# Editing a minibinder against a phage virion morphogenesis protein

Our starting design is a 73-residue minibinder that lays two helices and a pair of strands against its target, a phage virion morphogenesis protein from bacteria.

Target sequence: MIDPKRLRDPELYKLLTGELYDAVMRNFEKERAGTGGAPWQALAKSTIKDRSRKGYWPGKILQRRGGGGGLLASITGRYNSTMAEVGTNRVYAAIHQFGGTITQGARSELFTRNRYKRDTKSGKQKGQFKRGTKPGRGFTISERTIKIPARPFLVLGKDDYKTIEDVIFDFLTR

Starting design: MSEEELRKEFAMRLLRRLKKARRKKKKKKKGGKKSKDEDEEFEREILGLLLTMSFRTEDGGVWISLKEEEEEQ

The predicted pose of the binder on its target:
């Protein structure tokens, strides 16, 4: 007998949380908006170059340092007798999910960071003047606007919905 | 296809499958009959849940969840 009260069984939602989590993980792995969905916008060449210089490329678009300490690692699931959910409380998650604009404020530097070019290899103090060196005038970094494209990771594609349909059907009909 | 269309297709397809499976189990029982009100409640409860997949934002985060749709007005 198919009983609607089984839609209030936490075991169903435990299974569904697992499927939602797996779908989100596939979005990060395949770098697209759900199974069968649009691929995410590629990284700018300057971003790839910066990551390559720092040793983080080749890699994944939303996994700048691999999967260990960033947005991917913050994804968690929870459930109760009436719902299943997967997501994150990471502060900048929404801007990646929906896209948006970040404004970096203007700032000033009193000195250039490279005036001690050879001193850093020996562990000498950074940012201090050598003997006979005067503070420079510094320079100002202008305010700028950074547009972040939407790269949806909390999204389900057609095949993800089919998988969830099968899990619910099988649970309710056994 | 849009997310809303996928969600609606999912809900209607699953409801149709469950109604069919329910009829097969009713056909196998003798002397047992279910009222029309029970069938209508079954459909309402299932459909209400299946139509609700939503994002929620908490302190800059987002969540995808499956739950009953809440009335807003």
């Amino acid at each position: 007998m198919i009983d609607p009260k089984r839609l209030r069984d936490p075991e169903l939602y435990k299974l569904l949380t697992g499927e939602l989590y797996d779908a989100v993980m596939r979005n990060f792995e395949k770098e697209r908006a759900g199974t069968g969905g649009a691929p995410w916008q590629a990284l700018a060449k300057s971003t790839i170059k910066d990551r390559s210089r720092k040793g983080y490329w080749p890699g994944k678009i939303l996994q700048r340092r691999g999967g260990g300490g960033g947005l991917l690692a913050s994804i968690t699931g929870r459930y109760n007798s009436t719902m299943a959910e997967v997501g994150t409380n990471r502060v900048y998650a929404a801007i990646h999910q929906f896209g948006g604009t970040i404004t970096q404020g203007a700032r000033s530097e009193l000195f250039t960071r490279n005036r001690y070019k050879r001193d850093t290899k020996s562990g000498k103090q950074k940012g201090q003047f050598k003997r006979g060196t005067k503070p420079g005038r510094g320079f100002t970094i202008s305010e700028r606007t950074i547009k972040i494209p939407a790269r949806p990771f909390l999204v389900l594609g057609k095949d993800d919905y089919k998988t969830i349909e099968d899990v619910i059907f099988d649970f309710l009909t056994r | 296809m849009s997310e809303e269309e996928l969600r609606k297709e999912f809900a209607m397809r699953l409801l149709r499958r469950l109604k069919k499976a329910r009829r097969k189990k009713k056909k196998k029982k003798k002397g047992g009959k279910k009222s029309k009100d029970e069938d209508e409640e079954f459909e309402r409860e299932i459909l209400g849940l299946l139509l609700t997949m939503s994002f929620r934002t908490e302190d800059g985060g987002v969540w995808i969840s499956l739950k009953e749709e809440e009335e807003e007005q």

The binder's first helix follows the target helix bearing Y161, E165 and F169, and its second covers target P4 and L7. Its second strand pairs, backbone to backbone, with target A84 to T88.

All structures and binding outcomes here are computed by a model, not measured. We compare each candidate with the parent sequence, the best design up to that point.

## 1. Candidate F10Y, L18K, G60V

Computed binding falls sharply, and the model cannot place the binder reliably. In the parent, F10 lies against target Y161, I164, E165 and I168, L18 against F169 and L172, and G60 bonds to the backbone of A94. Adding polarity to greasy contacts could hurt, as could stiffening a glycine loop.

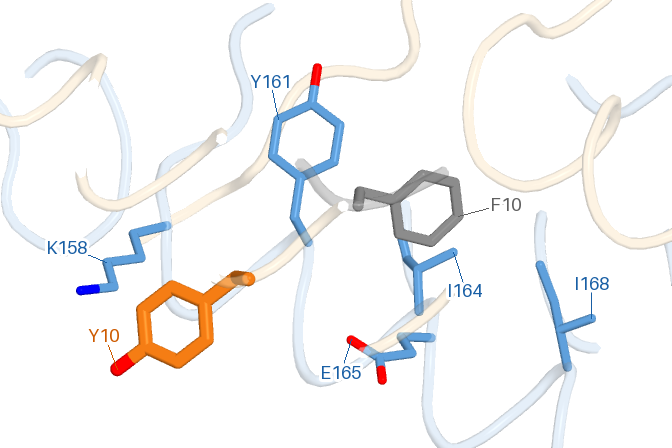
F10Y laid onto the parent's pose near target Y161, I164 and I168, with the old side chain gray, the new one orange and target residues blue. In every panel, a dashed line is a polar contact in that particular model; the text goes by what most predictions agree on, which may be fewer bonds.

## 2. Candidate A21N, F42I

Computed binding holds about level, so the parent stays. Binder N21 touches target F169, as the alanine did. The smaller I42 keeps target P4 but loses I2, suggesting some tolerance here.

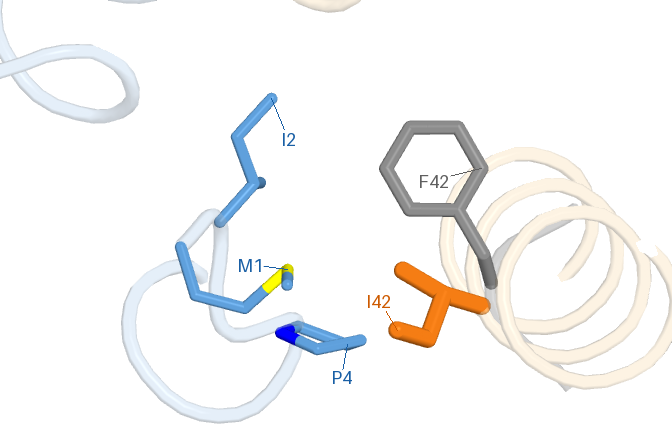
F42I beside target M1, I2 and P4, with the old binder laid onto the new pose.

## 3. Candidate W63Y, L66I

This is expected to be a stronger binder, and both edits carry forward. Binder W63 spread over target T76, R78 and E85 to N89, whereas Y63 touches only E85. The strand slides: I66 bonds to the backbone of target T82 instead of A84, and meets L7 and R8. The gain may come from this reseating, but we cannot assign it to either edit.

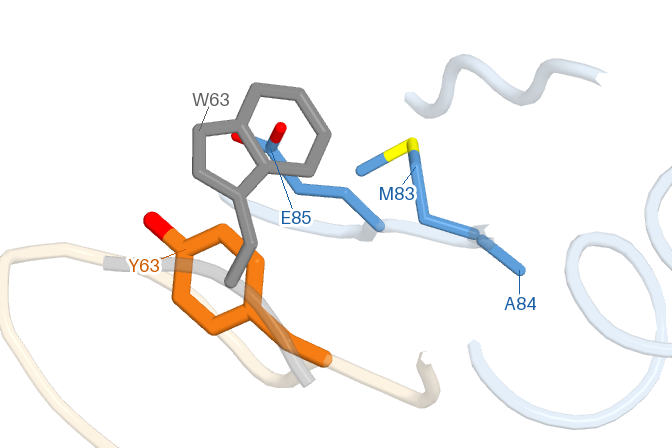
W63Y near target M83, A84 and E85, with the old binder overlaid on the new pose.

## 4. Candidate E3Q, Y63W

Computed binding is essentially unchanged, and we keep the parent. Binder Q3 reaches target V155 and the backbone of L156, where E3 had no lasting partner. W63 regains a broad footprint, but the binder moves and its second helix loses contacts with target P4 and L7, perhaps cancelling the gains.

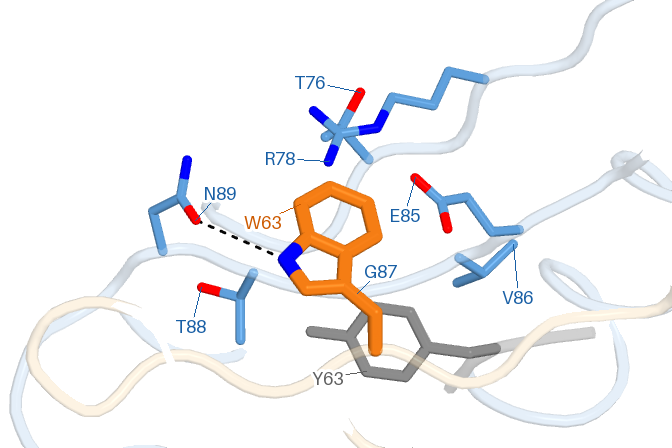
Y63W beside target R78 and E85 to N89, with the old binder laid onto the new pose.

## 5. Candidate E45Y, I46T, E68D

Computed binding goes up, making this the parent sequence. Binder Y45 adds target K5 to the existing P4 contact, and T46 still touches P4. Position 68 trades contact with target T82 for a hydrogen bond from its backbone to R8. An aromatic ring plausibly covers proline better than glutamate does, though no edit is isolated.

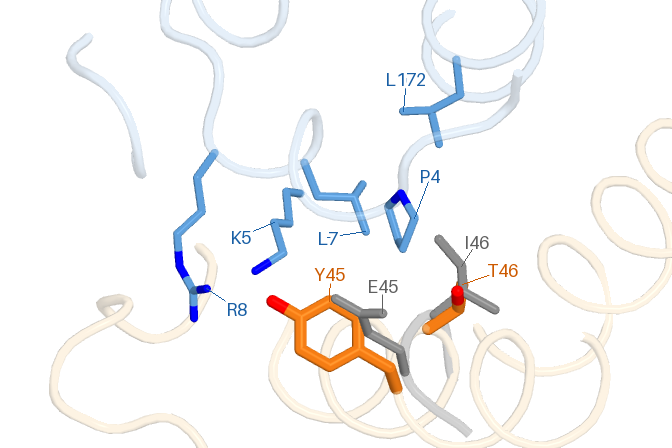
E45Y and I46T near target P4, K5 and L7.

## 6. Candidate I66F, E72Y

We expect a much weaker binder from this pair. Binder I66 touched target L7 and T82, but F66 finds no stable partner, and strand pairing with V86 is lost. Position 72 gives up a salt bridge to target R8 and lands by Y92, I95 and I102. Either the bulkier ring or the lost charge could drive this rearrangement.

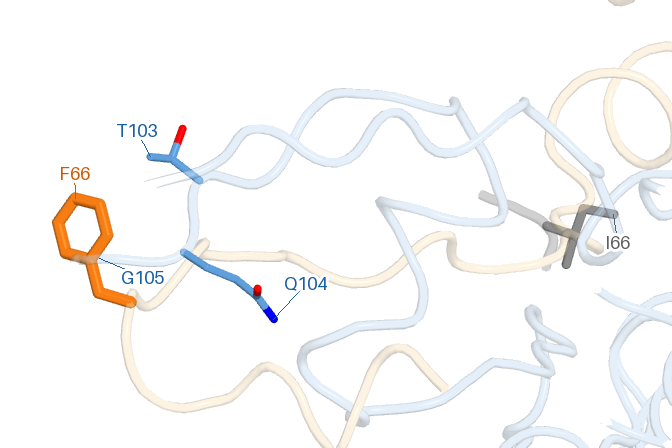
I66F with target T103, Q104 and G105, the old binder overlaid on the new pose.

## 7. Candidate F10A, Y63W

Computed binding goes down. Binder F10 covered target I164, E165 and I168, while A10 reaches only Y161 in an altered pose. W63 spreads along the target strand and hydrogen-bonds to T88 and N89. Since tryptophan was tolerated in candidate 4, the missing phenyl ring is the likelier cause.

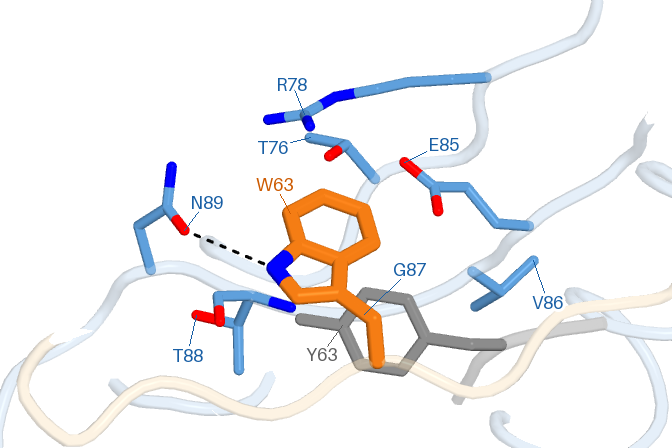
Y63W along target E85 to N89, with the old binder laid onto the new pose.

## 8. Candidate Y63W, I64L, D68A

Here computed binding drops steeply. W63 again spreads out, and the binder's strand slips, taking position 64 from target L16, L20 and I164 to L154 and L156. A68 bonds to the backbone of target T82 in place of R8. The second helix also loses contacts with target P4 and K5, so several causes are possible.

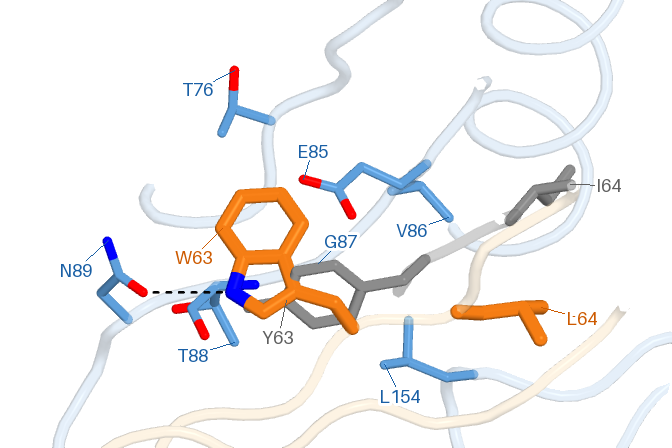
Y63W and I64L near target V86, T88 and L154, the old binder overlaid on the new pose.

## 9. Candidate E3Q, Y63W, I64L

The prediction is a weaker binder. Q3 gains a hydrogen bond to target Y161, and W63 moves from E85 to V86 and G87. Binder L64 keeps target L20 and gains L156, but leaves L16 and I164. The other edits were neutral together in candidate 4, so leucine may suit this parent's strand alignment poorly.

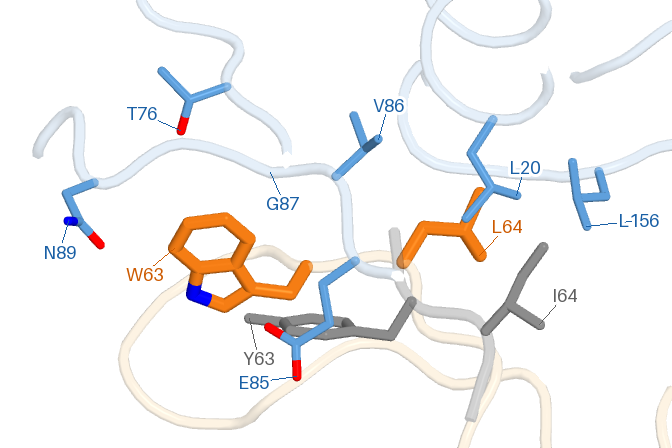
I64L and Y63W near target L20, V86 and L156, with the old binder laid onto the new pose.

## 10. Candidate F55P, V62L

Computed binding rises, and this becomes the parent sequence. Binder position 55 leaves target Y161 and I164 for F98. Where V62 touched target L154 and L156, L62 nestles among A93, Q97, F98, F153 and L154.

The strand returns to its starting alignment, with L62 opposite target T88 and I66 opposite A84, and binder D68 forms a salt bridge with target R8. Leucine's longer reach may fill the largely hydrophobic pocket while proline constrains the loop, but the effects are not separated.

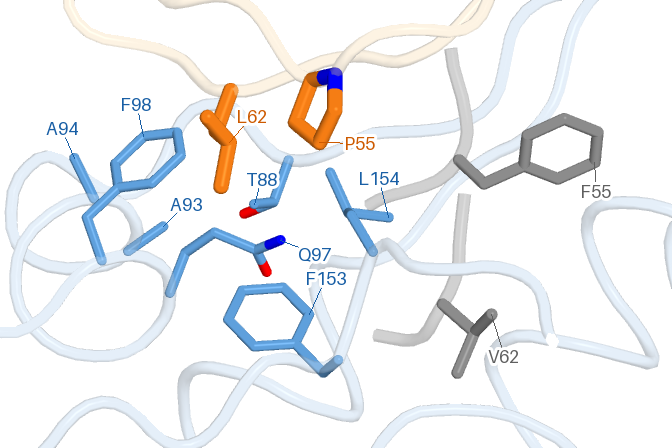
V62L and F55P near target Q97, F98, F153 and L154, the old binder overlaid on the new pose.

## 11. Candidate Y63W, I64L, D68A

On this parent, the combination is expected to be a far weaker binder. W63 gains target R78 and V86 while losing T88, and L64 adds L20 and L154 to L156. Binder A68 keeps the backbone bond to target T82 but cannot form the salt bridge with R8, a loss that may outweigh the extra packing.

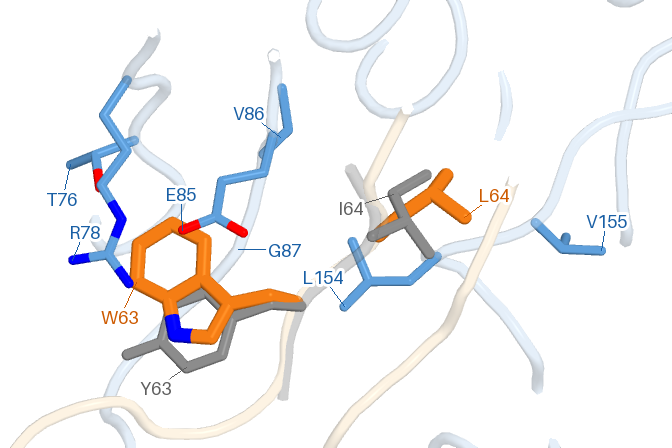
Y63W and I64L beside target R78, V86, L154 and V155.

## 12. Candidate E3Q, Y63W

Computed binding stays about where it was, and the parent stands. Binder Q3 hydrogen-bonds to the backbone of target L156, replacing E3's bond to Y161. W63 extends to target T76, R78 and V86, while binder R56 loses its salt bridge to E85. These look like even trades.

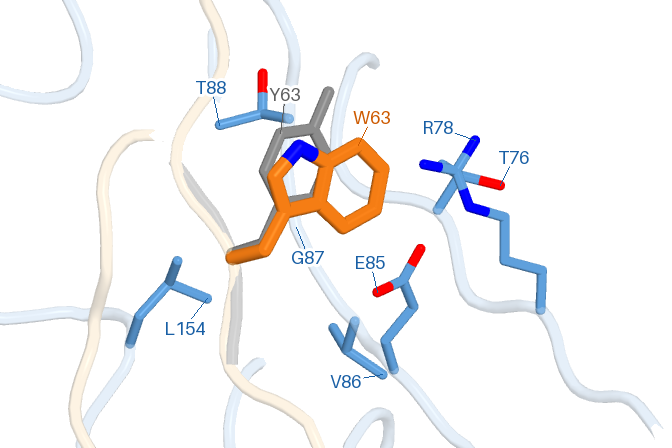
Y63W beside target T76, R78 and E85 to T88.

## 13. Candidate L6M, S65R, D68A

These edits send computed binding down. Binder M6 retains leucine's contacts with target G157, K158 and Y161. R65 replaces serine's hydrogen bond to target E85 with a salt bridge, but binder R56 loses its own. A68 again forfeits the bridge to target R8, the likeliest cost.

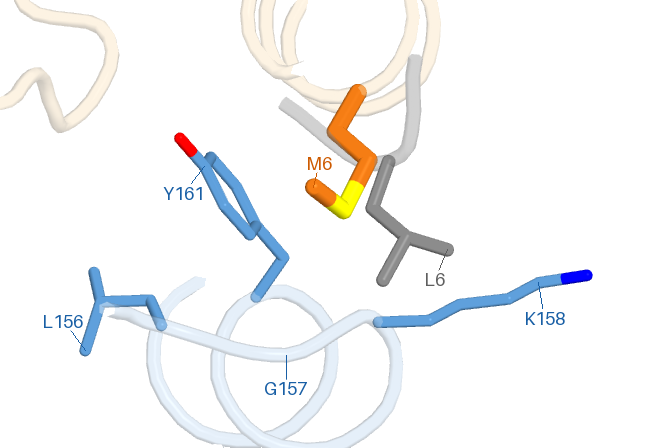
L6M beside target G157, K158 and Y161.

## 14. Candidate Y63W, D68A

A large fall in computed binding follows. W63 touches target R78 and E85 to G87, A68 lacks the R8 salt bridge, and binder E3 comes away from V155 and Y161. Candidate 12 tolerated tryptophan, which points to the missing aspartate.

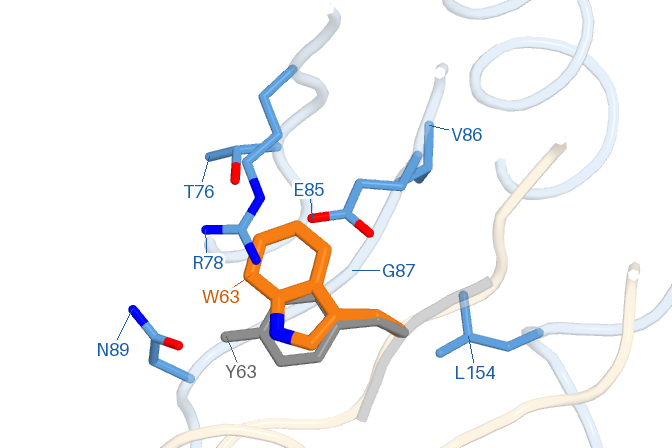
Y63W near target R78, E85, V86 and G87.

## 15. Candidate E3F, L6Y, G60D

We expect a far weaker binder. F3 only grazes target Y161, to which E3 hydrogen-bonded, and Y6 keeps Y161 but loses G157 and K158. Binder G60 only skimmed the target, whereas D60 bonds to the backbone of T88. Binder R7 and F10 also leave Y161, so the new rings may unseat the helix, though the loop edit could contribute.

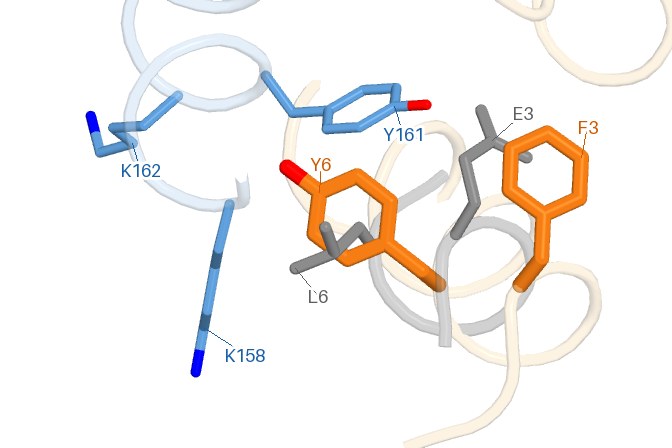
L6Y and E3F near target K158, Y161 and K162, with the old binder laid onto the new pose.

## 16. Candidate Y63W, I64L

Computed binding shows no real change, so the parent remains. W63 broadens its footprint and L64 adds target L154 and L156, while binder R56 and S65 lose contacts with E85. Candidate 11 differs from this one only by D68A, which ties its large predicted loss to that edit.

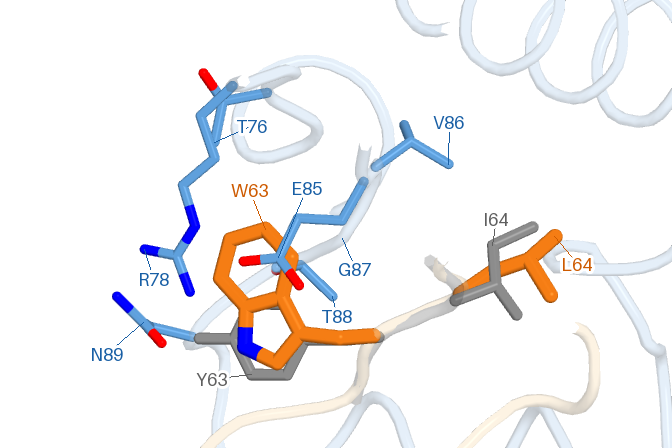
Y63W and I64L beside target T76, R78 and E85 to N89.

## 17. Candidate K28A, D68A

Computed binding goes down a long way. Binder position 28 has no lasting target contact as either lysine or alanine. A68 stays against target T82 without the salt bridge to R8, again suggesting that backbone pairing cannot replace the charge.

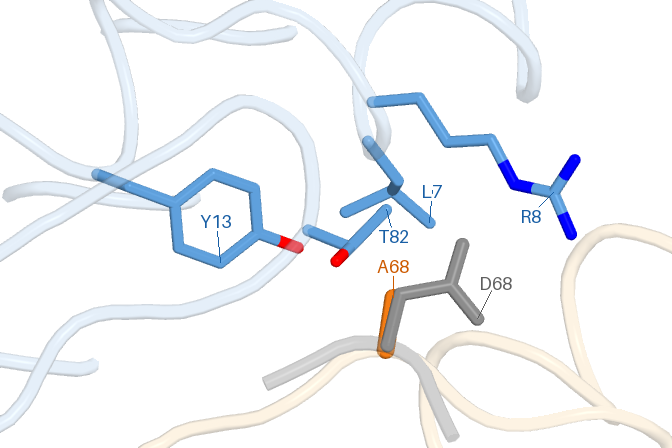
D68A near target L7, R8, Y13 and T82.

## 18. Candidate F10E, E38N, I66F

This is expected to be a much weaker binder, and no dependable complex emerges. In the parent, F10 meets target Y161, I164 and E165, E38 lies by D3 and P4, and I66 sits among L16, L20 and I164. Glutamate at 10 could repel target E165, and phenylalanine at 66 may not fit. Either might swamp any relief from removing the charge beside target D3.

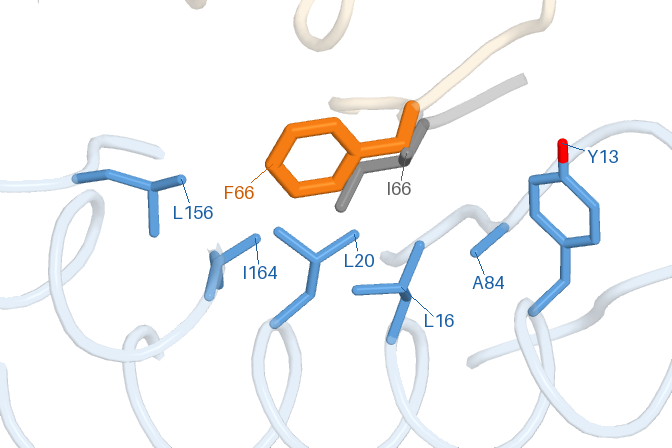
I66F near target L16, L20, A84 and I164.

## What this target wants

The best design is candidate 10, expected to be a far stronger binder than the start, with a confidently modelled interface. It carries E45Y, I46T, F55P, V62L, W63Y, L66I and E68D.

Final design: MSEEELRKEFAMRLLRRLKKARRKKKKKKKGGKKSKDEDEEFERYTLGLLLTMSPRTEDGGLYISIKDEEEEQ

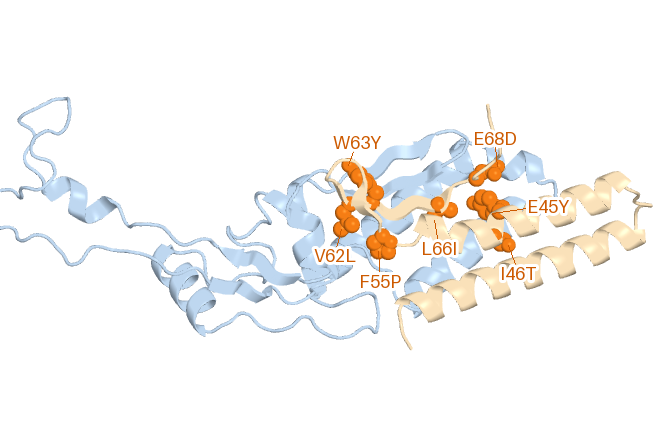
The final complex, with the target pale blue, the binder pale orange and side chains that differ from the start as orange spheres.

The predictions favor a binder strand paired with target T82 to T88. Along it, they favor leucine at 62 in the pocket by target F98, F153 and L154, isoleucine at 66 against L16, L20 and I164, and aspartate at 68 facing R8. That aspartate has the clearest support. The final scaffold tolerates tyrosine or tryptophan at 63 and isoleucine or leucine at 64, but their extra contacts bring no predicted gain.

On the first helix, the predictions favor keeping L6, F10, L14 and L18 against the target surface from Y161 to L172, with binder R13 and R17 meeting its acidic E165 and D166. Binder Y45 by target L7 and Y13, and P55 by F98, complete the preferred arrangement, though each arrived with other edits.

Above all, the predictions argue against alanine at binder position 68. Less certainly, since these edits never came alone, they disfavor replacing F10 or G60, putting lysine at 18, and placing aromatic rings at 3, 6 or 66.